Antibody Fv designs against a tRNA methyltransferase

A tryptophan on a short helix is the most distinctive residue of this site on tRNA (guanine(46)-N(7))-methyltransferase from Actinomycetes bacterium. Charged helix residues, a loop and neighbouring strands make up the rest. All structures and binding effects here are computed predictions, and none has been measured.

Target sequence: MAVASLDEVWIFFPDPWPKQREQSRRLLRPEVVAQLAEVLKPGGCIRLATDIEDYWRKSADIIASSGFFAAPTVGRPEWRIETVFEKRGNAAGLPAVDMSFERL

Starting Fv: VH: EVKLVESGGGLVQPGGSLRLACATSGFTDDFVYMSWVRQPPGKALEWLGFIWLLSPDGTTEYSASVKGRFTISRDNSQSSLYLQMNTLRAEDSATYYCARQDLQYNNQFDYWGQGTLVTVSA VL: DIVMTQSPSSLAVSAGEKVTMNCKSSQSLFRKLKKVNYLAWYQQKPGQSPKLLIYWASTRESGVPDRFTGSGSGTDFALTISSVQAEDLAVYYCKQSVYKSTFGGGTKLEIK

In silico complex, binder last:
Amino acid sequence: MAVASLDEVWIFFPDPWPKQREQSRRLLRPEVVAQLAEVLKPGGCIRLATDIEDYWRKSADIIASSGFFAAPTVGRPEWRIETVFEKRGNAAGLPAVDMSFERL
Amino acid sequence: EVKLVESGGGLVQPGGSLRLACATSGFTDDFVYMSWVRQPPGKALEWLGFIWLLSPDGTTEYSASVKGRFTISRDNSQSSLYLQMNTLRAEDSATYYCARQDLQYNNQFDYWGQGTLVTVSA
Amino acid sequence: DIVMTQSPSSLAVSAGEKVTMNCKSSQSLFRKLKKVNYLAWYQQKPGQSPKLLIYWASTRESGVPDRFTGSGSGTDFALTISSVQAEDLAVYYCKQSVYKSTFGGGTKLEIK
């Protein structure tokens, strides 16, 4: 994929890893974030939405520490429609977190 | 109510070390940066760095003026933030503030502490 | 690193006069994600901690009087006080917050 060719990358409700011991299989490893930064246009973004706390904490930390992105914007954008699983999670006190990271 | 209180300032010799603390209360939100800002007497404000409270290993960033000499950290309860200052120089003399930066709305310093004075003098 | 330059460094005016102070950034502060400029103005009165006055270049923080107006976009910004009051004696700082924060050098406002 060409350098600086994408406007946005969306990561919504990615599959959880069923085995805790397989942490190395996390989607947003540092090398993956660097590849995303290469293909994203300046002013483009990564949008992350998930209700898995460990996932969004680790992913956010890796994205932020990469040095390629501005400070995150937290909150669900109006155009992202709440899923059935998200509604169920909200009712159970397990809400999703939305974060967006603008490519510098 | 959000409250920030700095402490640990004082007189220190050049080349010495000092650890400042920022006691926090009234919020537990993970979606803030906590920043340190200093102001030498009669001079401009200078941002020093932040820590993102999101995770225990949280992202830190530093201004070029202090990178490698200063370290921002937090305790396990997340009720206190620290600024470890090593290899202090006369130009590090300033009032040091901690400030909360809201990531959920406007990314601005909405709360500040009262400041703690550091004097680096032989 | 984004450099912030304020002018003038100081000014003195009579109460009731209009003042404008300027802030320039070395890079555009407009961000496409939120469609706003990440520029704020802070007021610091003598002996006090700074206080947020304006964010997103032109939005007043709650409790800030209408006489304070922020303007500009991209790399050029201004703070205008339409009728200066005695309590406006302060140093005013602009700050960018794209990722790392950077303050301008400040503009000291004195009342004659």
């Amino acid at each position: 994929m060409a350098v600086a060719s994408l406007d946005e990358v969306w990561i919504f409700f990615p599959d959880p890893w069923p085995k805790q011991r397989e942490q190395s299989r996390r989607l947003l490893r540092p090398e993956v974030v660097a590849q995303l930064a290469e293909v994203l246009k300046p002013g483009g973004c990564i949008r992350l939405a998930t209700d898995i706390e460990d996932y969004w904490r680790k992913s956010a930390d890796i994205i932020a520490s990469s040095g390629f992105f501005a400070a995150p914007t937290v909150g669900r954008p109006e155009w992202r429609i709440e899923t059935v699983f998200e509604k169920r999670g909200n009712a159970a006190g397990l809400p999703a977190v939305d974060m967006s990271f603008e490519r510098l | 109510e959000v409250k920030l209180v700095e402490s640990g300032g004082g007189l220190v010799q050049p080349g010495g070390s000092l650890r400042l603390a920022c006691a926090t209360s009234g919020f537990t939100d993970d979606f803030v940066y906590m920043s340190w800002v200093r102001q030498p007497p009669g001079k401009a404000l200078e941002w020093l760095g932040f820590i993102w409270l999101l995770s225990p290993d949280g992202t830190t960033e530093y201004s070029a003026s202090v990178k490698g000499r200063f370290t921002i950290s937090r305790d396990n309860s997340q009720s206190s933030l620290y600024l470890q200052m090593n290899t202090l120089r006369a130009e590090d003399s300033a009032t040091y503030y901690c400030a909360r930066q809201d990531l959920q709305y406007n990314n601005q310093f909405d709360y500040w502490g009262q400041g703690t004075l550091v004097t680096v003098s032989a | 690193d984004i450099v912030m330059t304020q002018s003038p460094s100081s000014l003195a005016v009579s109460a009731g006069e209009k003042v404008t102070m300027n802030c320039k950034s070395s890079q555009s502060l407009f961000r496409k994600l939120k469609k706003v400029n990440y520029l704020a103005w802070y007021q610091q009165k003598p002996g006090q901690s700074p206080k947020l006055l304006i964010y997103w270049a032109s939005t007043r923080e709650s409790g800030v009087p209408d006489r304070f107006t922020g303007s500009g976009s991209g790399t050029d910004f201004a703070l205008t006080i339409s009728s200066v009051q005695a309590e406006d004696l302060a140093v005013y700082y602009c700050k960018q917050s794209v990722y790392k924060s950077t303050f301008g050098g400040g503009t000291k406002l004195e009342i004659k």

Numbering runs sequentially along each chain, not by an antibody scheme. Binder residues are labelled heavy-chain or light-chain. Each design is made from, and compared with, the best so far, called the incumbent.

Design 1. When heavy-chain Phe31 to Val is introduced, predicted binding declines. In CDR-H1, the phenylalanine lies against a hydrophobic patch of target Trp56, Val74, Val97 and Met99. Valine only grazes Val74 and Met99, so it is probably too short to fill the space.

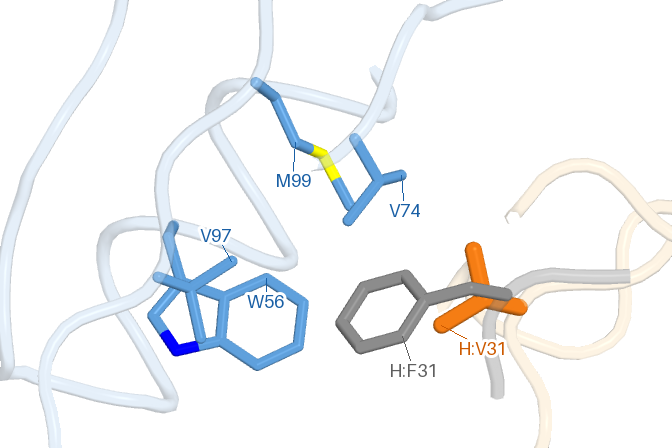
Heavy-chain Phe31 to Val beside target Trp56, Val74, Val97 and Met99, with the old side chain gray, the new one orange and target residues blue. These views use one predicted model apiece and draw its polar contacts as dashes; only those that persist from model to model count as bonds in the text.

Design 2. Heavy-chain Leu54 to Phe raises predicted affinity and becomes the incumbent. This CDR-H2 position keeps its contacts with target Trp56 and Met99 and its backbone hydrogen bond to Arg57, though it stops packing against Arg57. It gains no partner, but an aromatic ring may fit better beside the tryptophan.

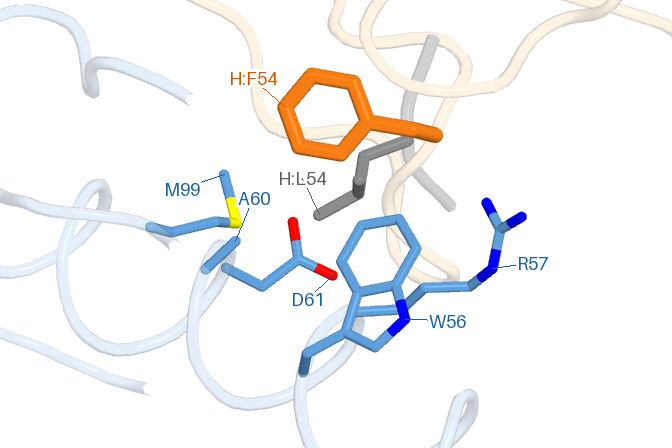
Heavy-chain Leu54 to Phe, with target Trp56, Arg57 and Met99.

Design 3. The heavy-chain Phe31 to Tyr variant is predicted to bind less strongly than the incumbent. Tyrosine retains target Val74 and Val97 and touches Met99, but loses Trp56, as valine did. Its hydroxyl may be awkward in such nonpolar surroundings.

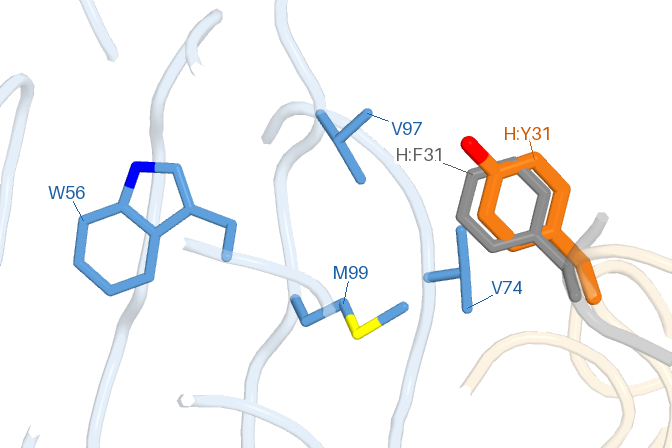
Heavy-chain Phe31 to Tyr, with target Trp56, Val74, Val97 and Met99.

Design 4. The computed effect of light-chain Arg31 to Tyr on binding is negative. The CDR-L1 arginine forms a salt bridge with Glu102 on a target strand. Tyrosine still rests against the glutamate but cannot pair with its charge, which probably explains the drop.

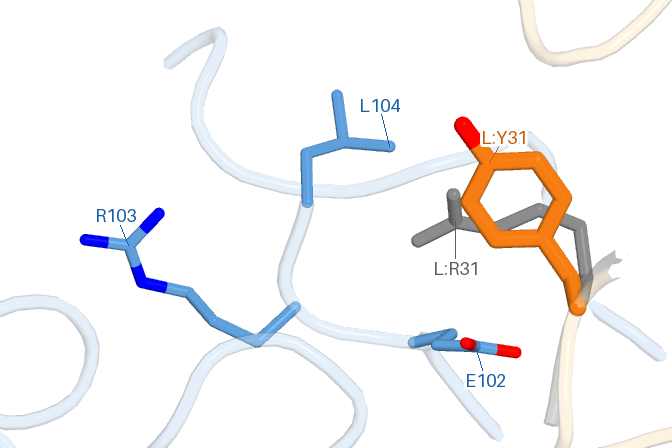
Light-chain Arg31 to Tyr, with target Glu102, Arg103 and Leu104.

Design 5. When heavy-chain Ser55 to Val and Asp57 to Met are introduced with light-chain Arg31 to Tyr and Lys34 to Arg, predicted binding declines. Heavy-chain Val55 loses the serine's hydrogen bond to target Asp61, while heavy-chain Met57 gains a backbone one. Light-chain Arg34 touches target Thr73 as the lysine did. The salt bridge to target Glu102 disappears again, a plausible contributor, though the four mutations cannot be separated here.

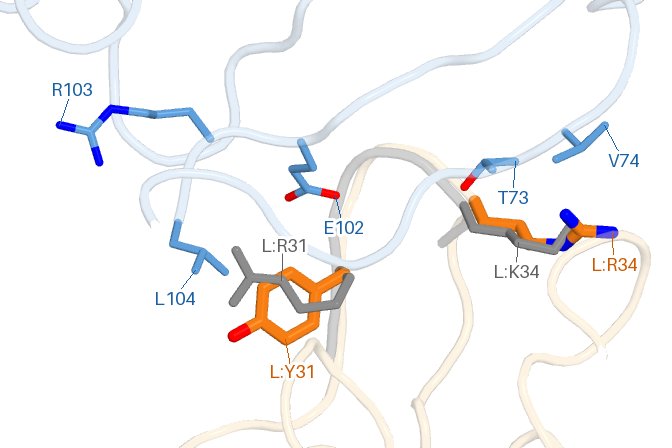
Light-chain Arg31 to Tyr and Lys34 to Arg, with target Thr73, Val74 and Glu102.

Design 6. Heavy-chain Asp30 to Trp lowers predicted affinity. The CDR-H1 aspartate sits near the like charge of target Glu53 but forms a salt bridge with Arg57. Tryptophan gives up both and leans on target Ile52. The bridge seems to be worth more than the new packing and the relief from repulsion.

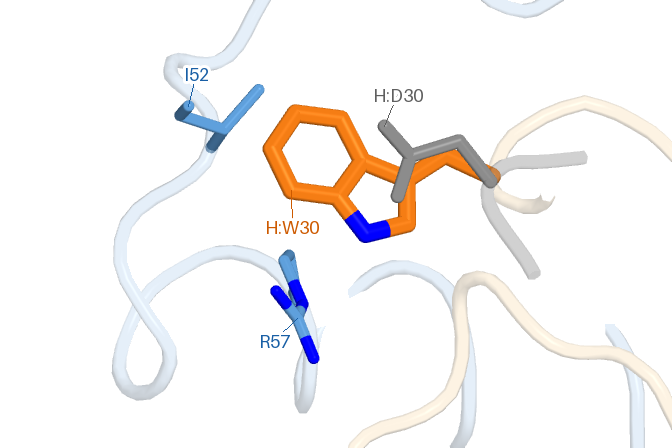
Heavy-chain Asp30 to Trp, with target Ile52 and Arg57.

Design 7. The heavy-chain Tyr105 to Glu variant is predicted to bind more strongly and becomes the incumbent. Neither side chain at this CDR-H3 position makes steady contact with the target. Elsewhere, heavy-chain Asp57 settles against target Asp61 and heavy-chain Gln104 leaves target Val74. These shifts do not explain the gain.

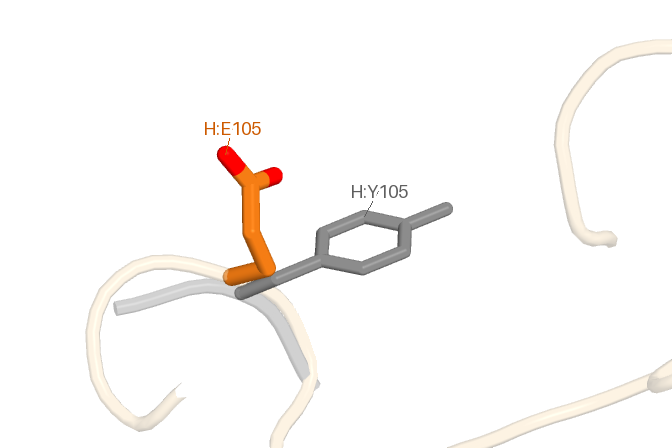
Heavy-chain Tyr105 to Glu, with no target residue close enough to be drawn.

Design 8. The computed effect of heavy-chain Tyr33 to His is strongly negative. Both CDR-H1 side chains merely brush target Ala71. Heavy-chain Thr59 loses a backbone hydrogen bond to target Asp61, but heavy-chain Asp29 gains a salt bridge to target Arg57, so contacts hardly account for so large a fall. The tyrosine may support the shape of the binding loops.

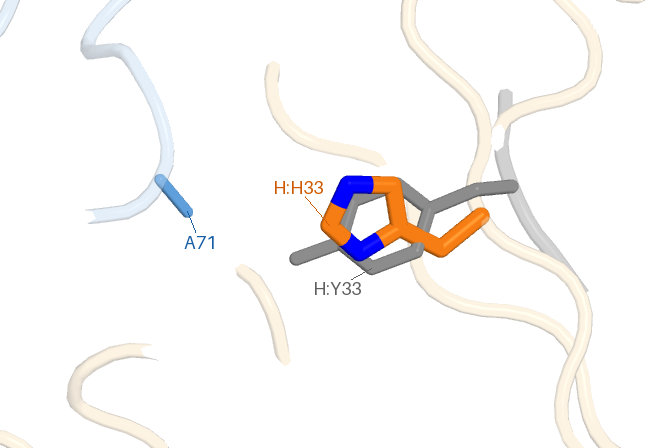
Heavy-chain Tyr33 to His, with target Ala71.

Design 9. When heavy-chain Asp57 to Leu is introduced, predicted binding declines. Leucine keeps this CDR-H2 position's packing and backbone hydrogen bond with target Asp61 and removes a pairing of like charges, which would ordinarily help. Target Met99 trades contact with heavy-chain Phe31 for heavy-chain Phe54. The contacts offer no clear reason for the loss.

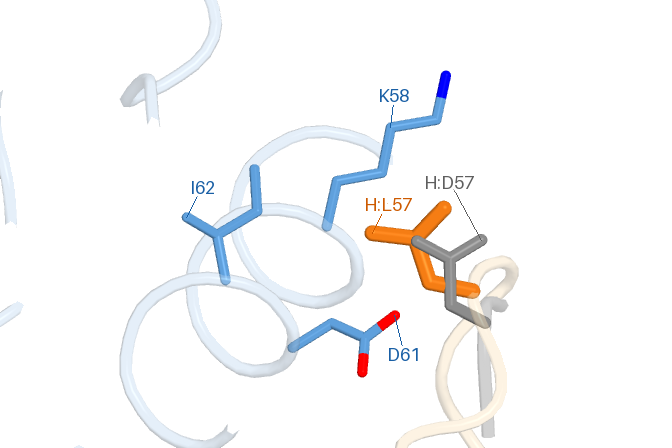
Heavy-chain Asp57 to Leu, with target Lys58, Asp61 and Ile62.

Design 10. Heavy-chain Trp52 to Arg, together with light-chain Tyr38 to Phe, Val98 to Thr and Tyr99 to Arg, raises predicted affinity, and all four pass into the new incumbent. In CDR-L3, light-chain Arg99 moves from target Ala70 and Ala71 to Gly67 and Phe69, and hydrogen-bonds to the backbone of Ala64. Light-chain Thr98 keeps the backbone hydrogen bond with target Ala71 and adds contact with Leu104. Heavy-chain Arg52 retains target Ala64 but gives up Ala60 and Pro72, while light-chain Phe38 stays peripheral. Heavy-chain Asp29 also gains a salt bridge to target Arg57. The credit belongs to the set as a whole.

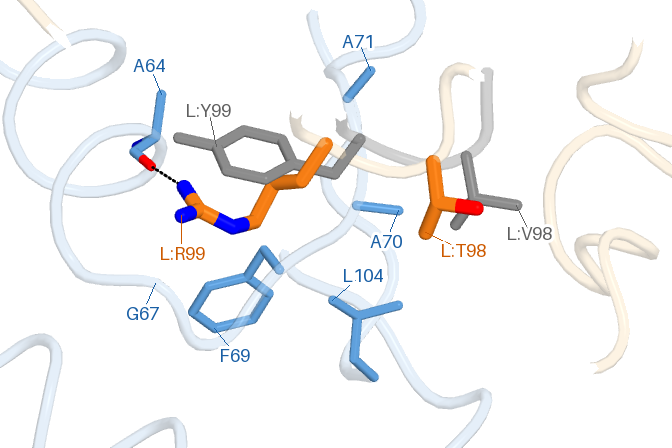
Light-chain Tyr99 to Arg and Val98 to Thr, with target Ala64, Gly67, Phe69, Ala71 and Leu104.

Design 11. The variant combining heavy-chain Phe54 to Leu and Thr59 to Ile with light-chain Leu33 to Phe and Phe38 to Gln is predicted to bind far less strongly. Heavy-chain Leu54 exchanges target Trp56 and Ala60 for Met99, and heavy-chain Ile59 cannot make the threonine's hydrogen bond to target Asp61. Light-chain Phe33 swaps target Phe101 for Arg47, and light-chain Gln38 has no steady contact. Undoing design 2 probably contributes, but no single cause is isolated.

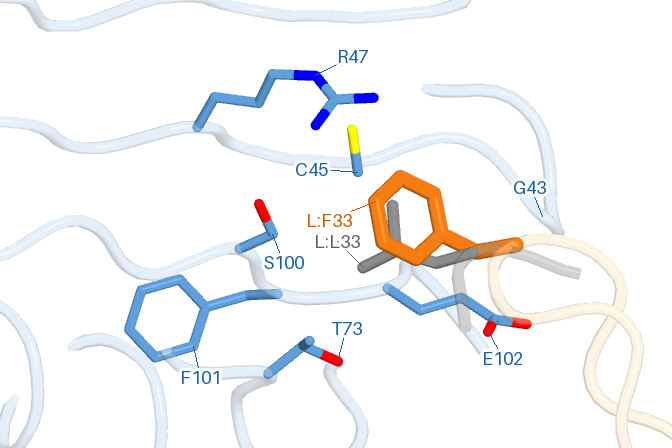
Light-chain Leu33 to Phe, with target Cys45, Arg47, Ser100, Phe101 and Glu102.

Design 12. The computed effect of light-chain Leu33 to Glu is strongly negative. The CDR-L1 leucine lies across target Cys45, Ser100, Phe101 and Glu102, with a backbone hydrogen bond to Glu102. The variant cannot be placed reliably on the target, so its contacts are unknown. A carboxylate would plausibly be unwelcome on a partly hydrophobic surface beside another glutamate.

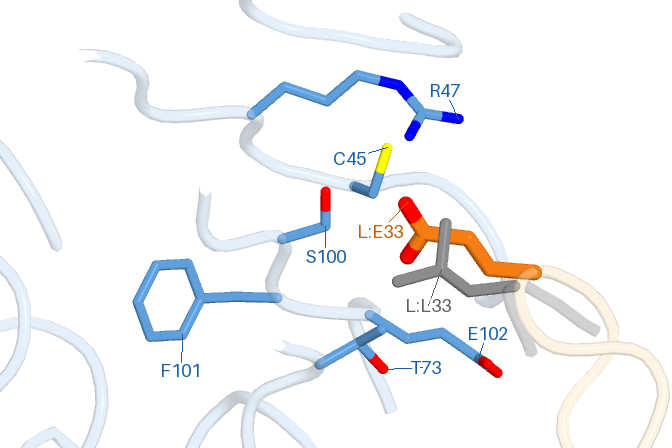
Light-chain Leu33 to Glu, laid onto the incumbent's pose, with target Cys45, Ser100, Phe101 and Glu102.

Design 13. When heavy-chain Arg52 to Leu is introduced, predicted binding declines. The CDR-H2 arginine rests against target Ala64, which leucine scarcely reaches. Despite new hydrogen bonds elsewhere in that loop, heavy-chain Asp29 loses its bridge to target Arg57 and light-chain Arg99 leaves target Phe69. Length or positive charge may matter here.

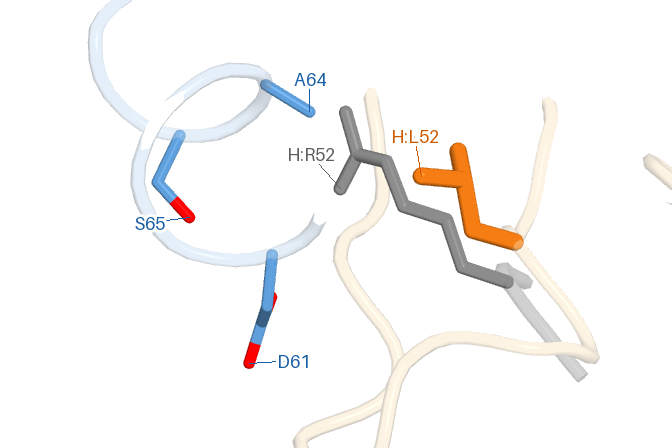
Heavy-chain Arg52 to Leu, with target Asp61, Ala64 and Ser65.

Design 14. Heavy-chain Ser55 to Thr leaves predicted affinity about level, and the incumbent stays. The CDR-H2 serine hydrogen-bonds to target Asp61, whereas threonine lies against Arg57 and Lys58. Neighbouring contacts rearrange too, and the gains and losses appear to cancel.

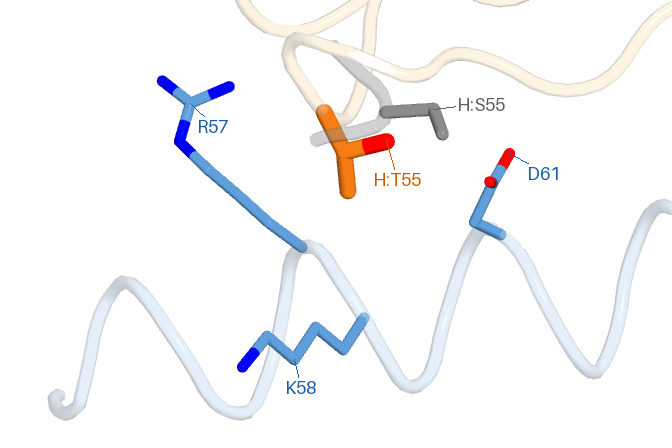
Heavy-chain Ser55 to Thr, with target Arg57, Lys58 and Asp61.

Design 15. The variant combining heavy-chain Arg52 to Trp and Phe54 to Leu with light-chain Phe38 to Tyr and Arg99 to Tyr is predicted to bind far less strongly. All four restore starting residues. Heavy-chain Trp52 spreads over target Ala60, Ala64, Pro72, Met99 and Phe101, so broader contact alone does not ensure a better prediction. Heavy-chain Leu54 trades target Ala60 for Arg57, and light-chain Tyr38 stays peripheral. Light-chain Tyr99 keeps the hydrogen bond to target Ala64 but leaves Gly67 and Phe69 for Ala70. The result agrees with designs 2 and 10 without singling out a mutation.

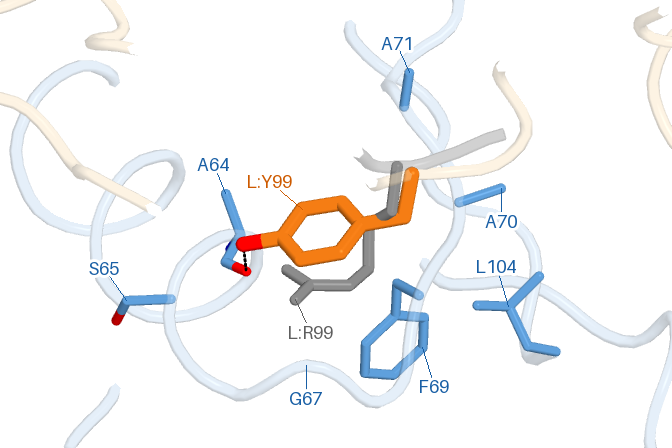
Light-chain Arg99 to Tyr, with target Ala64, Gly67, Phe69 and Ala70.

Design 16. The computed effect of heavy-chain Arg52 to Lys is roughly neutral, and the incumbent stays. Lysine replaces contact with target Ala64 by a salt bridge to Asp61 and a hydrogen bond to Ser65. Since lysine holds level where leucine falls, a long, positive side chain seems to suit this position.

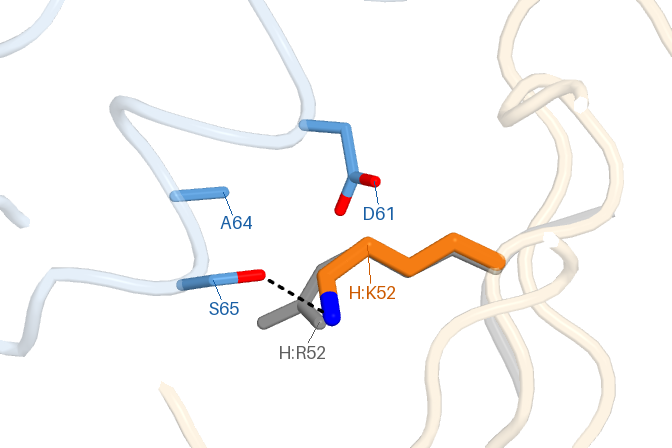
Heavy-chain Arg52 to Lys, with target Asp61, Ala64 and Ser65.

The best overall is design 10, predicted to bind far more strongly than the start, with a confidently modelled interface. It carries heavy-chain Trp52 to Arg, Leu54 to Phe and Tyr105 to Glu, plus light-chain Tyr38 to Phe, Val98 to Thr and Tyr99 to Arg.

Final Fv: VH: EVKLVESGGGLVQPGGSLRLACATSGFTDDFVYMSWVRQPPGKALEWLGFIRLFSPDGTTEYSASVKGRFTISRDNSQSSLYLQMNTLRAEDSATYYCARQDLQENNQFDYWGQGTLVTVSA VL: DIVMTQSPSSLAVSAGEKVTMNCKSSQSLFRKLKKVNFLAWYQQKPGQSPKLLIYWASTRESGVPDRFTGSGSGTDFALTISSVQAEDLAVYYCKQSTRKSTFGGGTKLEIK

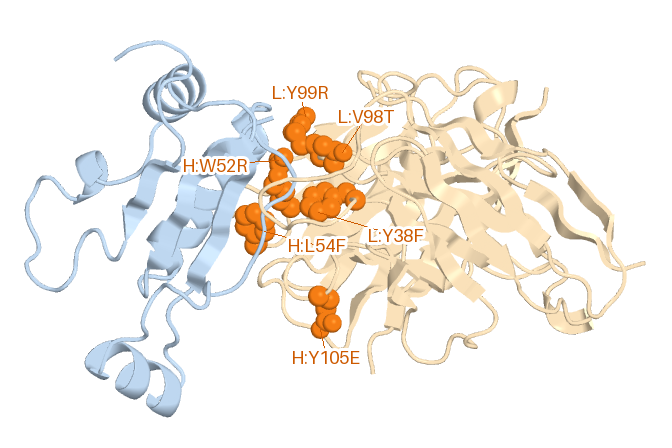
The whole final complex, with the target pale blue, the binder pale orange and side chains that differ from the start as orange spheres.

For this target, the predictions favor phenylalanine at heavy-chain 31 and 54, covering the hydrophobic patch around target Trp56. They favor complementary charges around it, with heavy-chain Asp30 facing target Arg57, light-chain Arg31 facing target Glu102, and arginine or lysine at heavy-chain 52 near target Asp61 and Ala64. Light-chain Leu33 suits the strand surface, and serine or threonine serves at heavy-chain 55. Light-chain Thr98 and Arg99 hold the target's loop, though they are favored only as part of a set. Heavy-chain Tyr33, Asp57 and Glu105 are preferred to the alternatives tried, for reasons the contacts leave open.

The predictions argue against shrinking heavy-chain Phe31 or giving it a hydroxyl, trading either the heavy-chain Asp30 or light-chain Arg31 salt bridge for an aromatic ring, and putting leucine at heavy-chain 52. The largest predicted losses from single mutations come with histidine at heavy-chain 33 and glutamate at light-chain 33.